A nanobody interface with an archaeal alanyl-tRNA editing protein

The nanobody covers a varied surface on an archaeal alanyl-tRNA editing protein: a pocket lined by helix and strand residues, a glycine-rich loop, a hydrophobic stretch rich in leucine and proline, and a patch of β-strands. All structures and effects on binding described here are computed rather than measured, and may be mistaken.

Target sequence: MQHLHDSQTLEFTTTVTGVTDGRFVELAETYFYPVGGGQPHDEGVIRRGNDEFHVTFVKKVAGTVSHEVDRAGLAVGDTVHCSIQAARRRKLMRSHTAAHIVSALMIKKTGAKITGNQLSTEKVRIDYNTEHYDVDLLRSLIEEANTVIARKLPVTTRIVPRAEAERMPGVAQLAKGLPPGVEDIRLVVIEGFDTQACGGTHVANTGEIGTLSFLKAENKGKMNRRVYFTVND

Starting nanobody: QVQLQESGGGLVQAGGSLRLSCAASGITLDKFDLAWYRQTPGKQRERIAIIVGRDTTSYVDSVKGRFTISRDDAKNTMYLQMNSLIPEDTAVYYCNLGLDVGFLSYDFWGRGTQVTVSS

The two are predicted to dock like this:
């Protein structure tokens, strides 16, 4: 999965290695992000000469990335040129890095753990565990996130051995709890602010995110609180 | 090393029942979402039943009321009870464990077991 190493590549050439049900396509190499980690899949186009096949869904099944297309016609061995929809991908990258900032502030301010997240092109949802439902606190976290964004901090990724991550403050507890057989951990570093394990796509600098606006908060009961925010230009 | 082993598949007449088992080794089930998938030739593998967290279950419409997913933590095993089987249930059945940790996702798959429902 090439997006783990290079999230900036949005166009590439590859070969078709599998077709299922006429509509589910496997590629020798892919930069398409499969849905996961709270980040939606990419959309885009697979081109064979003058024929276009629109990618409407991408998922990983049993270790293989499957690209769902809007019509049949691709065949194993086809050479194709792929284009990821740039506006969608960039919005998801901005949203994902924003979610890291809000998550880090939530943990720092409350000690609460993030229990779930969902990105979209319209809004970001974060779930967290706490005894208190405090909408004013949640609004203030979003406002503080905007001050962090304005610091224009570099965002980088690195893959480290699990044993190294187990010794890193802020990551050690997560690293120790990962399933057996996981030997490497991908870290997303917001320099001077935060380090978190993540498999998603991110901006290169917090200044690229834009402005966050609080949208709403919900009480989901049983120490389960939810905040929504938007990522604006 | 994480391994998932399905058992309990085979040939059964329409209207019959089967119980699939998935024994896990190298991990414990307690922190995973537990799911069963099935795949027919030429079709993509589909999720048909899932336990989210400890006890929240969900099923696709085609099996709802007939299939029951369950777990036995003492045996480190998950199950799929399949009742009122119909020929359309013929497929390879796979167990799946899923885990979301922070912004990471992992899953593990069994090798699959064949279920064949004859009319």
């Amino acid at each position: 999965m090439q997006h783990l190493h290079d999230s900036q590549t949005l166009e590439f050439t590859t070969t078709v290695t599998g077709v299922t049900d006429g509509r589910f396509v496997e590629l020798a190499e892919t930069y398409f992000y499969p849905v996961g980690g709270g980040q939606p899949h990419d959309e885009g186009v697979i081109r064979r000469g003058n024929d276009e096949f629109h990618v409407t869904f991408v998922k990983k099944v049993a270790g293989t990335v499957s690209h769902e297309v809007d019509r049949a016609g691709l065949a194993v061995g086809d050479t194709v040129h792929c284009s990821i929809q740039a506006a969608r991908r960039r919005k998801l990258m901005r949203s994902h890095t924003a979610a890291h900032i809000v998550s880090a502030l939530m943990i720092k301010k409350t000690g609460a753990k993030i229990t779930g997240n969902q990105l979209s092109t319209e809004k970001v949802r974060i779930d967290y565990n706490t005894e208190h439902y405090d909408v004013d606190l949640l609004r203030s976290l979003i406002e503080e996130a905007n001050t962090v964004i304005a610091r224009k901090l570099p965002v980088t990724t690195r893959i480290v051995p699990r044993a190294e991550a187990e010794r890193m403050p802020g990551v050690a507890q997560l690293a120790k709890g990962l399933p057996p057989g996981v030997e490497d951990i991908r870290l997303v570093v917001i320099e001077g602010f935060d380090t978190q394990a993540c498999g998603g796509t991110h901006v290169a600098n917090t200044g690229e995110i834009g402005t966050l606006s609080f949208l709403k908060a919900e009480n989901k009961g049983k120490m389960n609180r939810r905040v929504y925010f938007t990522v604006n230009d | 090393q994480v391994q998932l082993q399905e058992s309990g598949g085979g040939l059964v007449q329409a209207g019959g029942s089967l119980r699939l088992s998935c024994a896990a080794s190298g991990i414990t089930l307690d922190k995973f979402d537990l799911a069963w998938y099935r795949q027919t030739p030429g079709k993509q593998r589909e999720r048909i039943a899932i336990i989210v967290g400890r006890d929240t279950t969900s099923y696709v419409d085609s099996v709802k009321g007939r299939f029951t997913i369950s777990r036995d933590d003492a045996k480190n095993t998950m199950y799929l009870q399949m009742n009122s089987l119909i020929p359309e249930d013929t497929a390879v059945y796979y167990c799946n464990l899923g885990l979301d940790v922070g912004f990471l996702s992992y899953d593990f798959w069994g090798r699959g077991t064949q279920v064949t429902v004859s009319s």

Numbering runs sequentially along each chain and follows no antibody scheme. The binder's CDR3 places Phe103 in the pocket, near target His96 and His100, and lies along the hydrophobic stretch from target Leu174 to Val182. CDR1 reaches target Pro180, while the framework meets the strands around target Phe24 and Val61. Each mutant is built on and compared with the working design, the best so far, which at first is the starting nanobody.

1. Ser105Gly, in CDR3, is strongly disfavored by the calculation. Serine hydrogen-bonds to the backbone of target Gly37, which glycine only grazes. The binder shifts, gaining contacts with target Leu178 and Pro179 but losing framework contacts with target Phe24, Ser66 and Pro180. The missing hydroxyl and a more flexible backbone may both contribute.

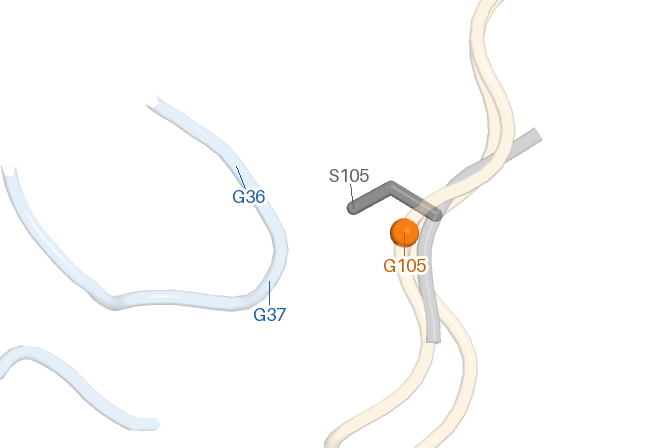
Ser105Gly beside target Gly36 and Gly37, with the old side chain in gray, the new in orange and target residues in blue. The close-ups each come from a single predicted structure, whose polar contacts are dashed; the text follows the consensus of the predictions, so the two can differ.

2. Gly26Ile/Ser105Asn/Tyr106Thr is predicted to be severely damaging. Beforehand, Gly26 in CDR1 skims target Pro180, Ser105 bonds to target Gly37, and Tyr106 in CDR3 rests against target Leu178 and Val182. The mutant cannot be placed reliably on the target. Losing the serine bond and the aromatic ring could explain this, but no swap can be singled out.

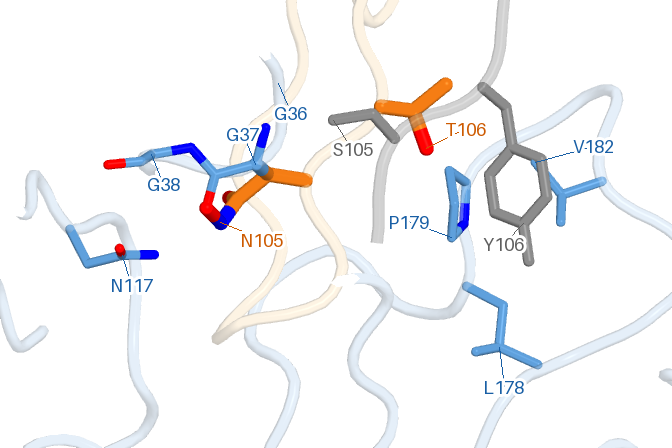
Ser105Asn and Tyr106Thr, with target Gly37, Leu178, Pro179 and Val182.

3. The CDR3 mutant Leu99Met/Leu104Arg/Ser105Glu is expected to reduce affinity sharply. In the working design, Leu99 touches target Pro179, Leu104 lies against target Ala197 and Cys198, and Ser105 bonds to the glycine-rich loop. No dependable binding geometry emerges afterwards, perhaps because the new charges suit these uncharged partners poorly.

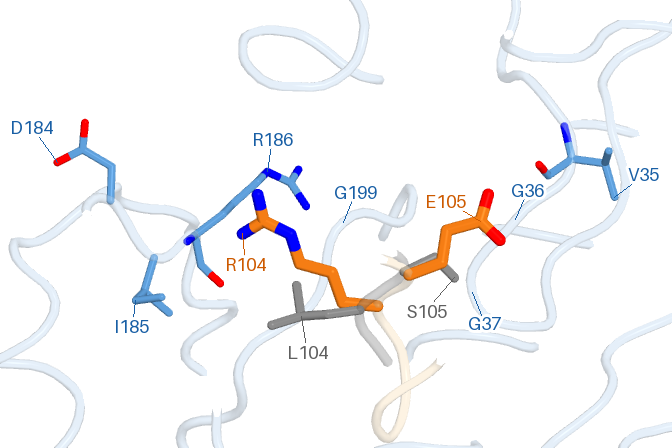
Leu104Arg and Ser105Glu, with target Gly36, Gly37, Asp184, Arg186 and Gly199.

4. The calculation heavily disfavors Ile27Tyr/Phe103Ile/Ser105Tyr. These swaps alter the CDR1 residue that meets target Pro180, take the aromatic ring out of the pocket, and replace the small serine at target Gly37 with a bulky side chain. Any of them could be costly, and the resulting pose is too uncertain to show new contacts.

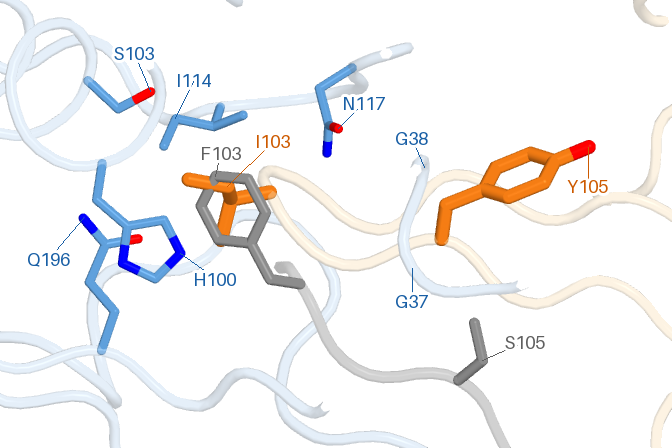
Phe103Ile and Ser105Tyr, with target Gly37, His100, Asn117 and Gln196.

5. Gly26Asp is predicted to be tolerated, with essentially no change. Like glycine, aspartate at this CDR1 position only brushes target Pro180, so its charge probably sits too far out to matter. The swap is not kept.

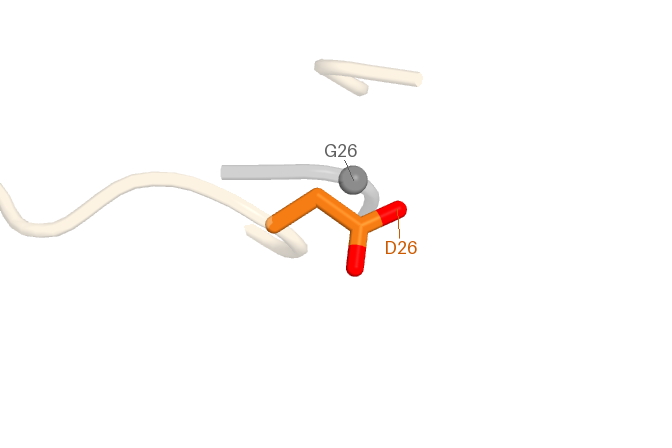
Gly26Asp, with no target residue near enough to be drawn.

6. Tyr106His is expected to reduce affinity. Tyrosine spans target Leu178 and Val182, whereas histidine retains only Val182. A backbone hydrogen bond appears between binder Gly102 and target Asn117, but it seems not to compensate for a smaller, more polar ring on this hydrophobic surface.

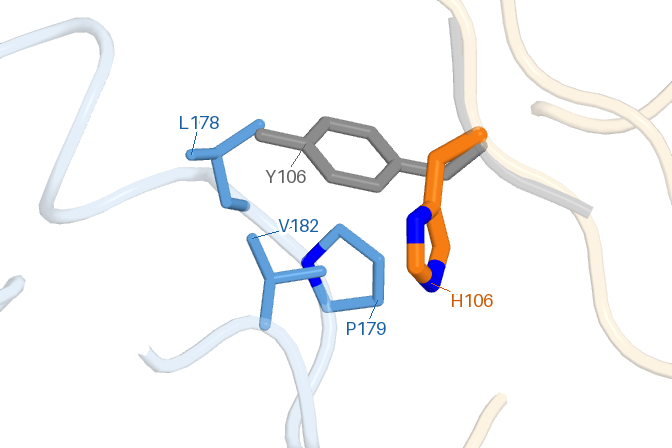
Tyr106His beside target Leu178, Pro179 and Val182.

7. Val101Ile, in CDR3, is favored by the calculation and enters the working design. Both side chains nestle against target Leu174 and Leu178. Since the partners are unchanged, the gain plausibly comes from isoleucine's extra carbon filling the space by these leucines more fully.

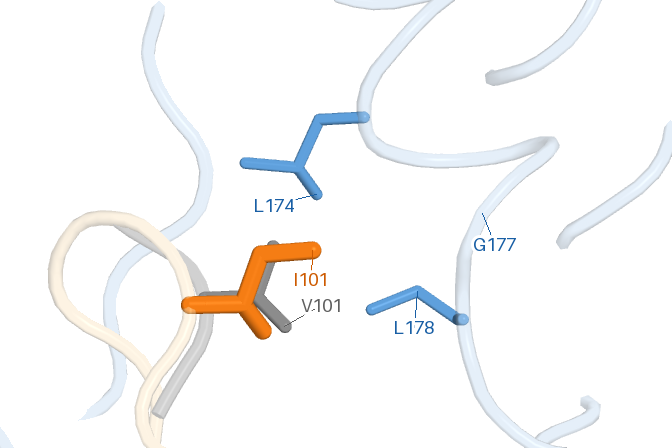
Val101Ile beside target Leu174, Gly177 and Leu178.

8. Phe103Trp is expected to enhance affinity. In the working design, phenylalanine contacts target His96, Ala99, His100, Ser103, Asn117 and Cys198. Tryptophan keeps them all, and also touches and hydrogen-bonds to target Gln196. The larger indole, with its NH donor, appears well matched to a pocket with partly polar walls. The working design now carries Val101Ile/Phe103Trp.

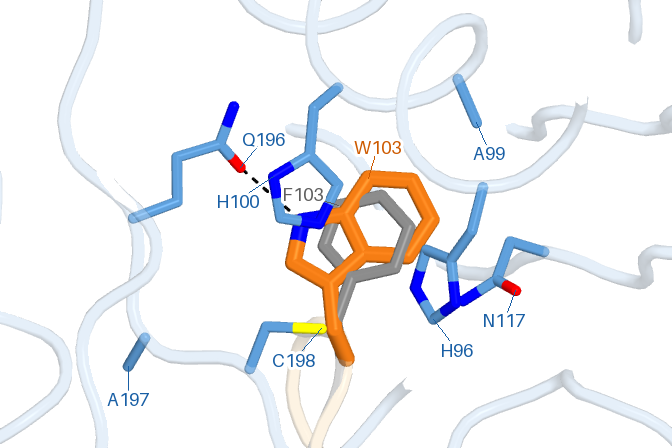
Phe103Trp among target His96, His100, Asn117, Gln196 and Cys198.

9. Gly102Val, in CDR3, is predicted to be damaging. Valine preserves glycine's backbone hydrogen bond to target Asn117 and adds contact with target Ile114, while binder Trp103 gains a backbone bond to target Gly199. These contacts do not explain the loss; a branched residue may strain the loop.

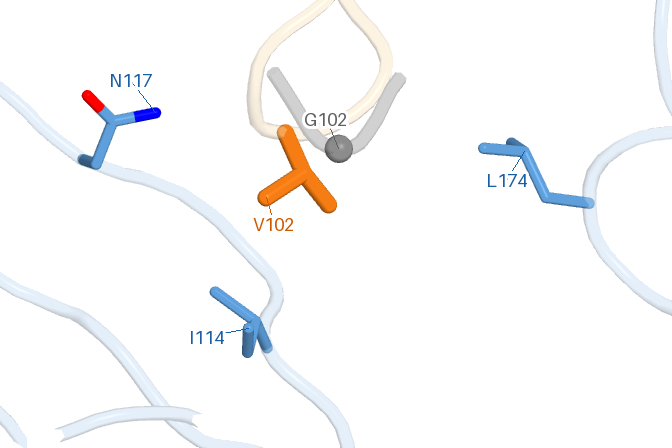
Gly102Val beside target Ile114, Asn117 and Leu174.

10. With Trp103Ala, a large reduction in affinity is expected. A methyl group can replace neither the indole's broad contact with the pocket nor its hydrogen bond to target Gln196, and the mutant finds no convincing placement. This single swap suggests that the ring anchors the interface.

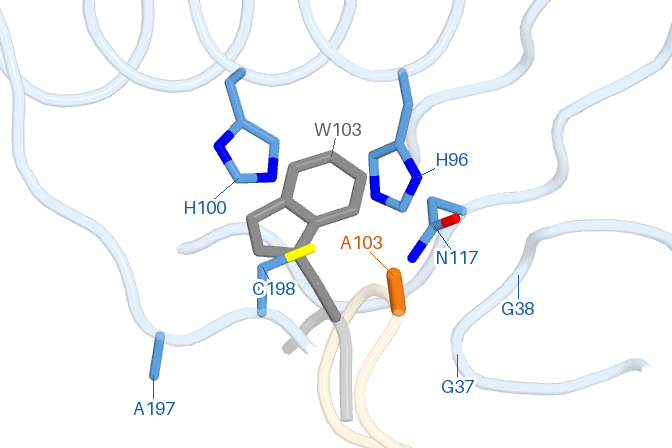
Trp103Ala overlaid on the earlier design's pose, with target His96, His100, Asn117 and Cys198.

11. Phe108Asp, near the end of CDR3, is strongly disfavored by the calculation. Phenylalanine lies against target Pro179, whereas the aspartate mutant has no well-defined bound position. Aromatic rings pair well with proline, and a short carboxylate is probably a poor substitute.

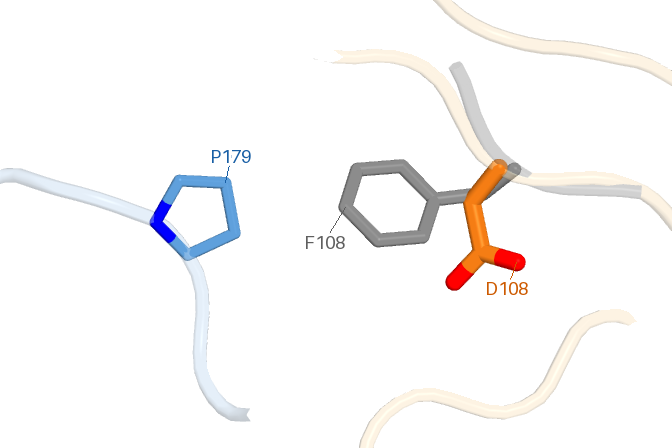
Phe108Asp overlaid on the earlier design's pose, beside target Pro179.

12. Leu104Lys is predicted to be highly damaging. Leucine contacts target Leu178, Ala197 and Cys198 in the working design, and lysine trades these for target Gly199. Binder Trp103 also gains a backbone bond to that glycine but loses its packing against target Gln196. The site seems to prefer a branched hydrocarbon to a long, charged chain.

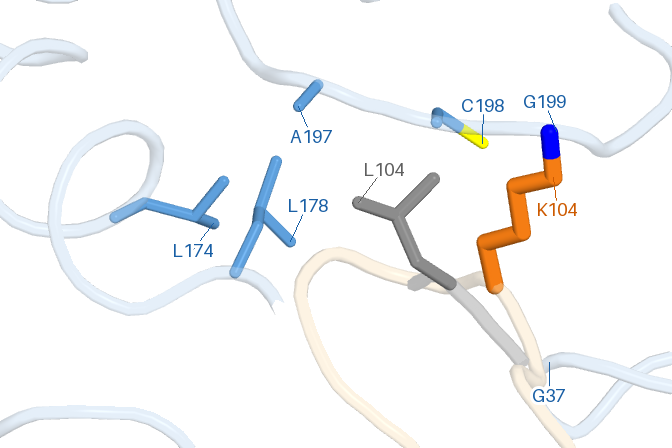
Leu104Lys among target Leu178, Ala197, Cys198 and Gly199.

13. Trp103Gly/Ser105Asn/Phe108Tyr is expected to reduce affinity greatly. Glycine gives up the indole's pocket contacts, and residue 105, which in the current model rests on target Gly36, now just grazes target Lys60. Tyr108 keeps target Pro179 and adds a hydrogen bond to the backbone of target Pro180. The binder shifts, forming bonds to target Gly37 and Gly199 while losing contacts with target Val61, Asn117 and Leu178. Given Trp103Ala, the missing ring is a likely contributor, though the swaps are not separated here.

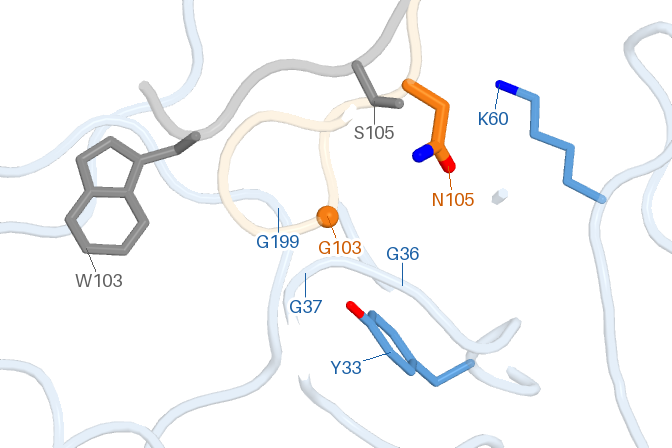
Trp103Gly and Ser105Asn, with the old binder overlaid on the new pose near target Tyr33, Gly36, Gly37, Lys60 and Gly199.

14. The calculation strongly disfavors Gly102Asn/Leu104Ser/Tyr106Asp. The glycine bonded to target Asn117 acquires a side chain, and the residues covering target Leu178, Val182, Ala197 and Cys198 become small and polar. No trustworthy pose results. Lost hydrophobic contact and a more constrained loop would fit the earlier single swaps at these positions.

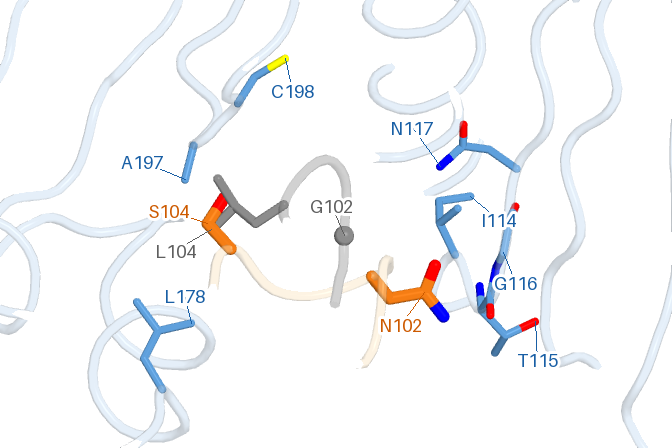
Leu104Ser and Gly102Asn overlaid on the earlier design's pose, with target Ile114, Asn117, Leu178, Ala197 and Cys198.

15. Lys31Arg/Phe32Tyr/Asp100Lys is predicted to be advantageous, and all three swaps are kept. None of the original residues contacts the target consistently. In CDR1, Arg31 now hydrogen-bonds to the backbone of target Gly177 and Tyr32 lightly touches target Pro179, while Lys100 in CDR3 still has no steady partner. The arginine bond is a plausible cause, but its share cannot be separated from the other swaps or the added positive charge.

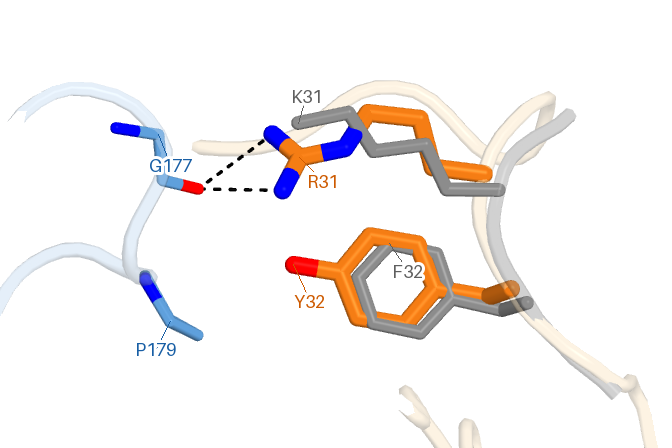
Lys31Arg and Phe32Tyr beside target Gly177 and Pro179.

The best design overall is Lys31Arg/Phe32Tyr/Asp100Lys/Val101Ile/Phe103Trp. The calculation favors it over the starting nanobody by a wide margin and models its interface with confidence.

Final sequence: QVQLQESGGGLVQAGGSLRLSCAASGITLDRYDLAWYRQTPGKQRERIAIIVGRDTTSYVDSVKGRFTISRDDAKNTMYLQMNSLIPEDTAVYYCNLGLKIGWLSYDFWGRGTQVTVSS

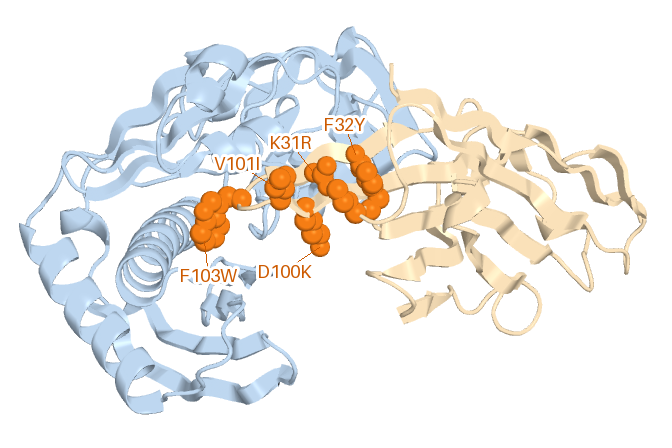
The whole final complex, with the target in pale blue, the binder in pale orange and side chains that differ from the start as orange spheres.

Against this target, the predictions favor an interface carried by CDR3. Binder position 103 calls for a large aromatic residue in the pocket, with tryptophan, which bonds to target Gln196, the best of those tried. Around it, the binder's Ile101, Leu104, Tyr106 and Phe108 supply aliphatic and aromatic cover for the target's hydrophobic stretch and for Ala197 and Cys198. Small residues are preferred in between: glycine at 102, and serine at 105 facing the glycine-rich loop. Binder Arg31, Tyr32 and Lys100 are favored as a set, and position 26 tolerates aspartate. Framework residues 42 to 45 add hydrogen bonds, packing and a salt bridge to target Asp21, although no swap tests their importance. The predictions argue against shrinking residue 103, putting valine at 102, removing the serine at 105, or placing charged or smaller polar side chains at 104, 106 or 108.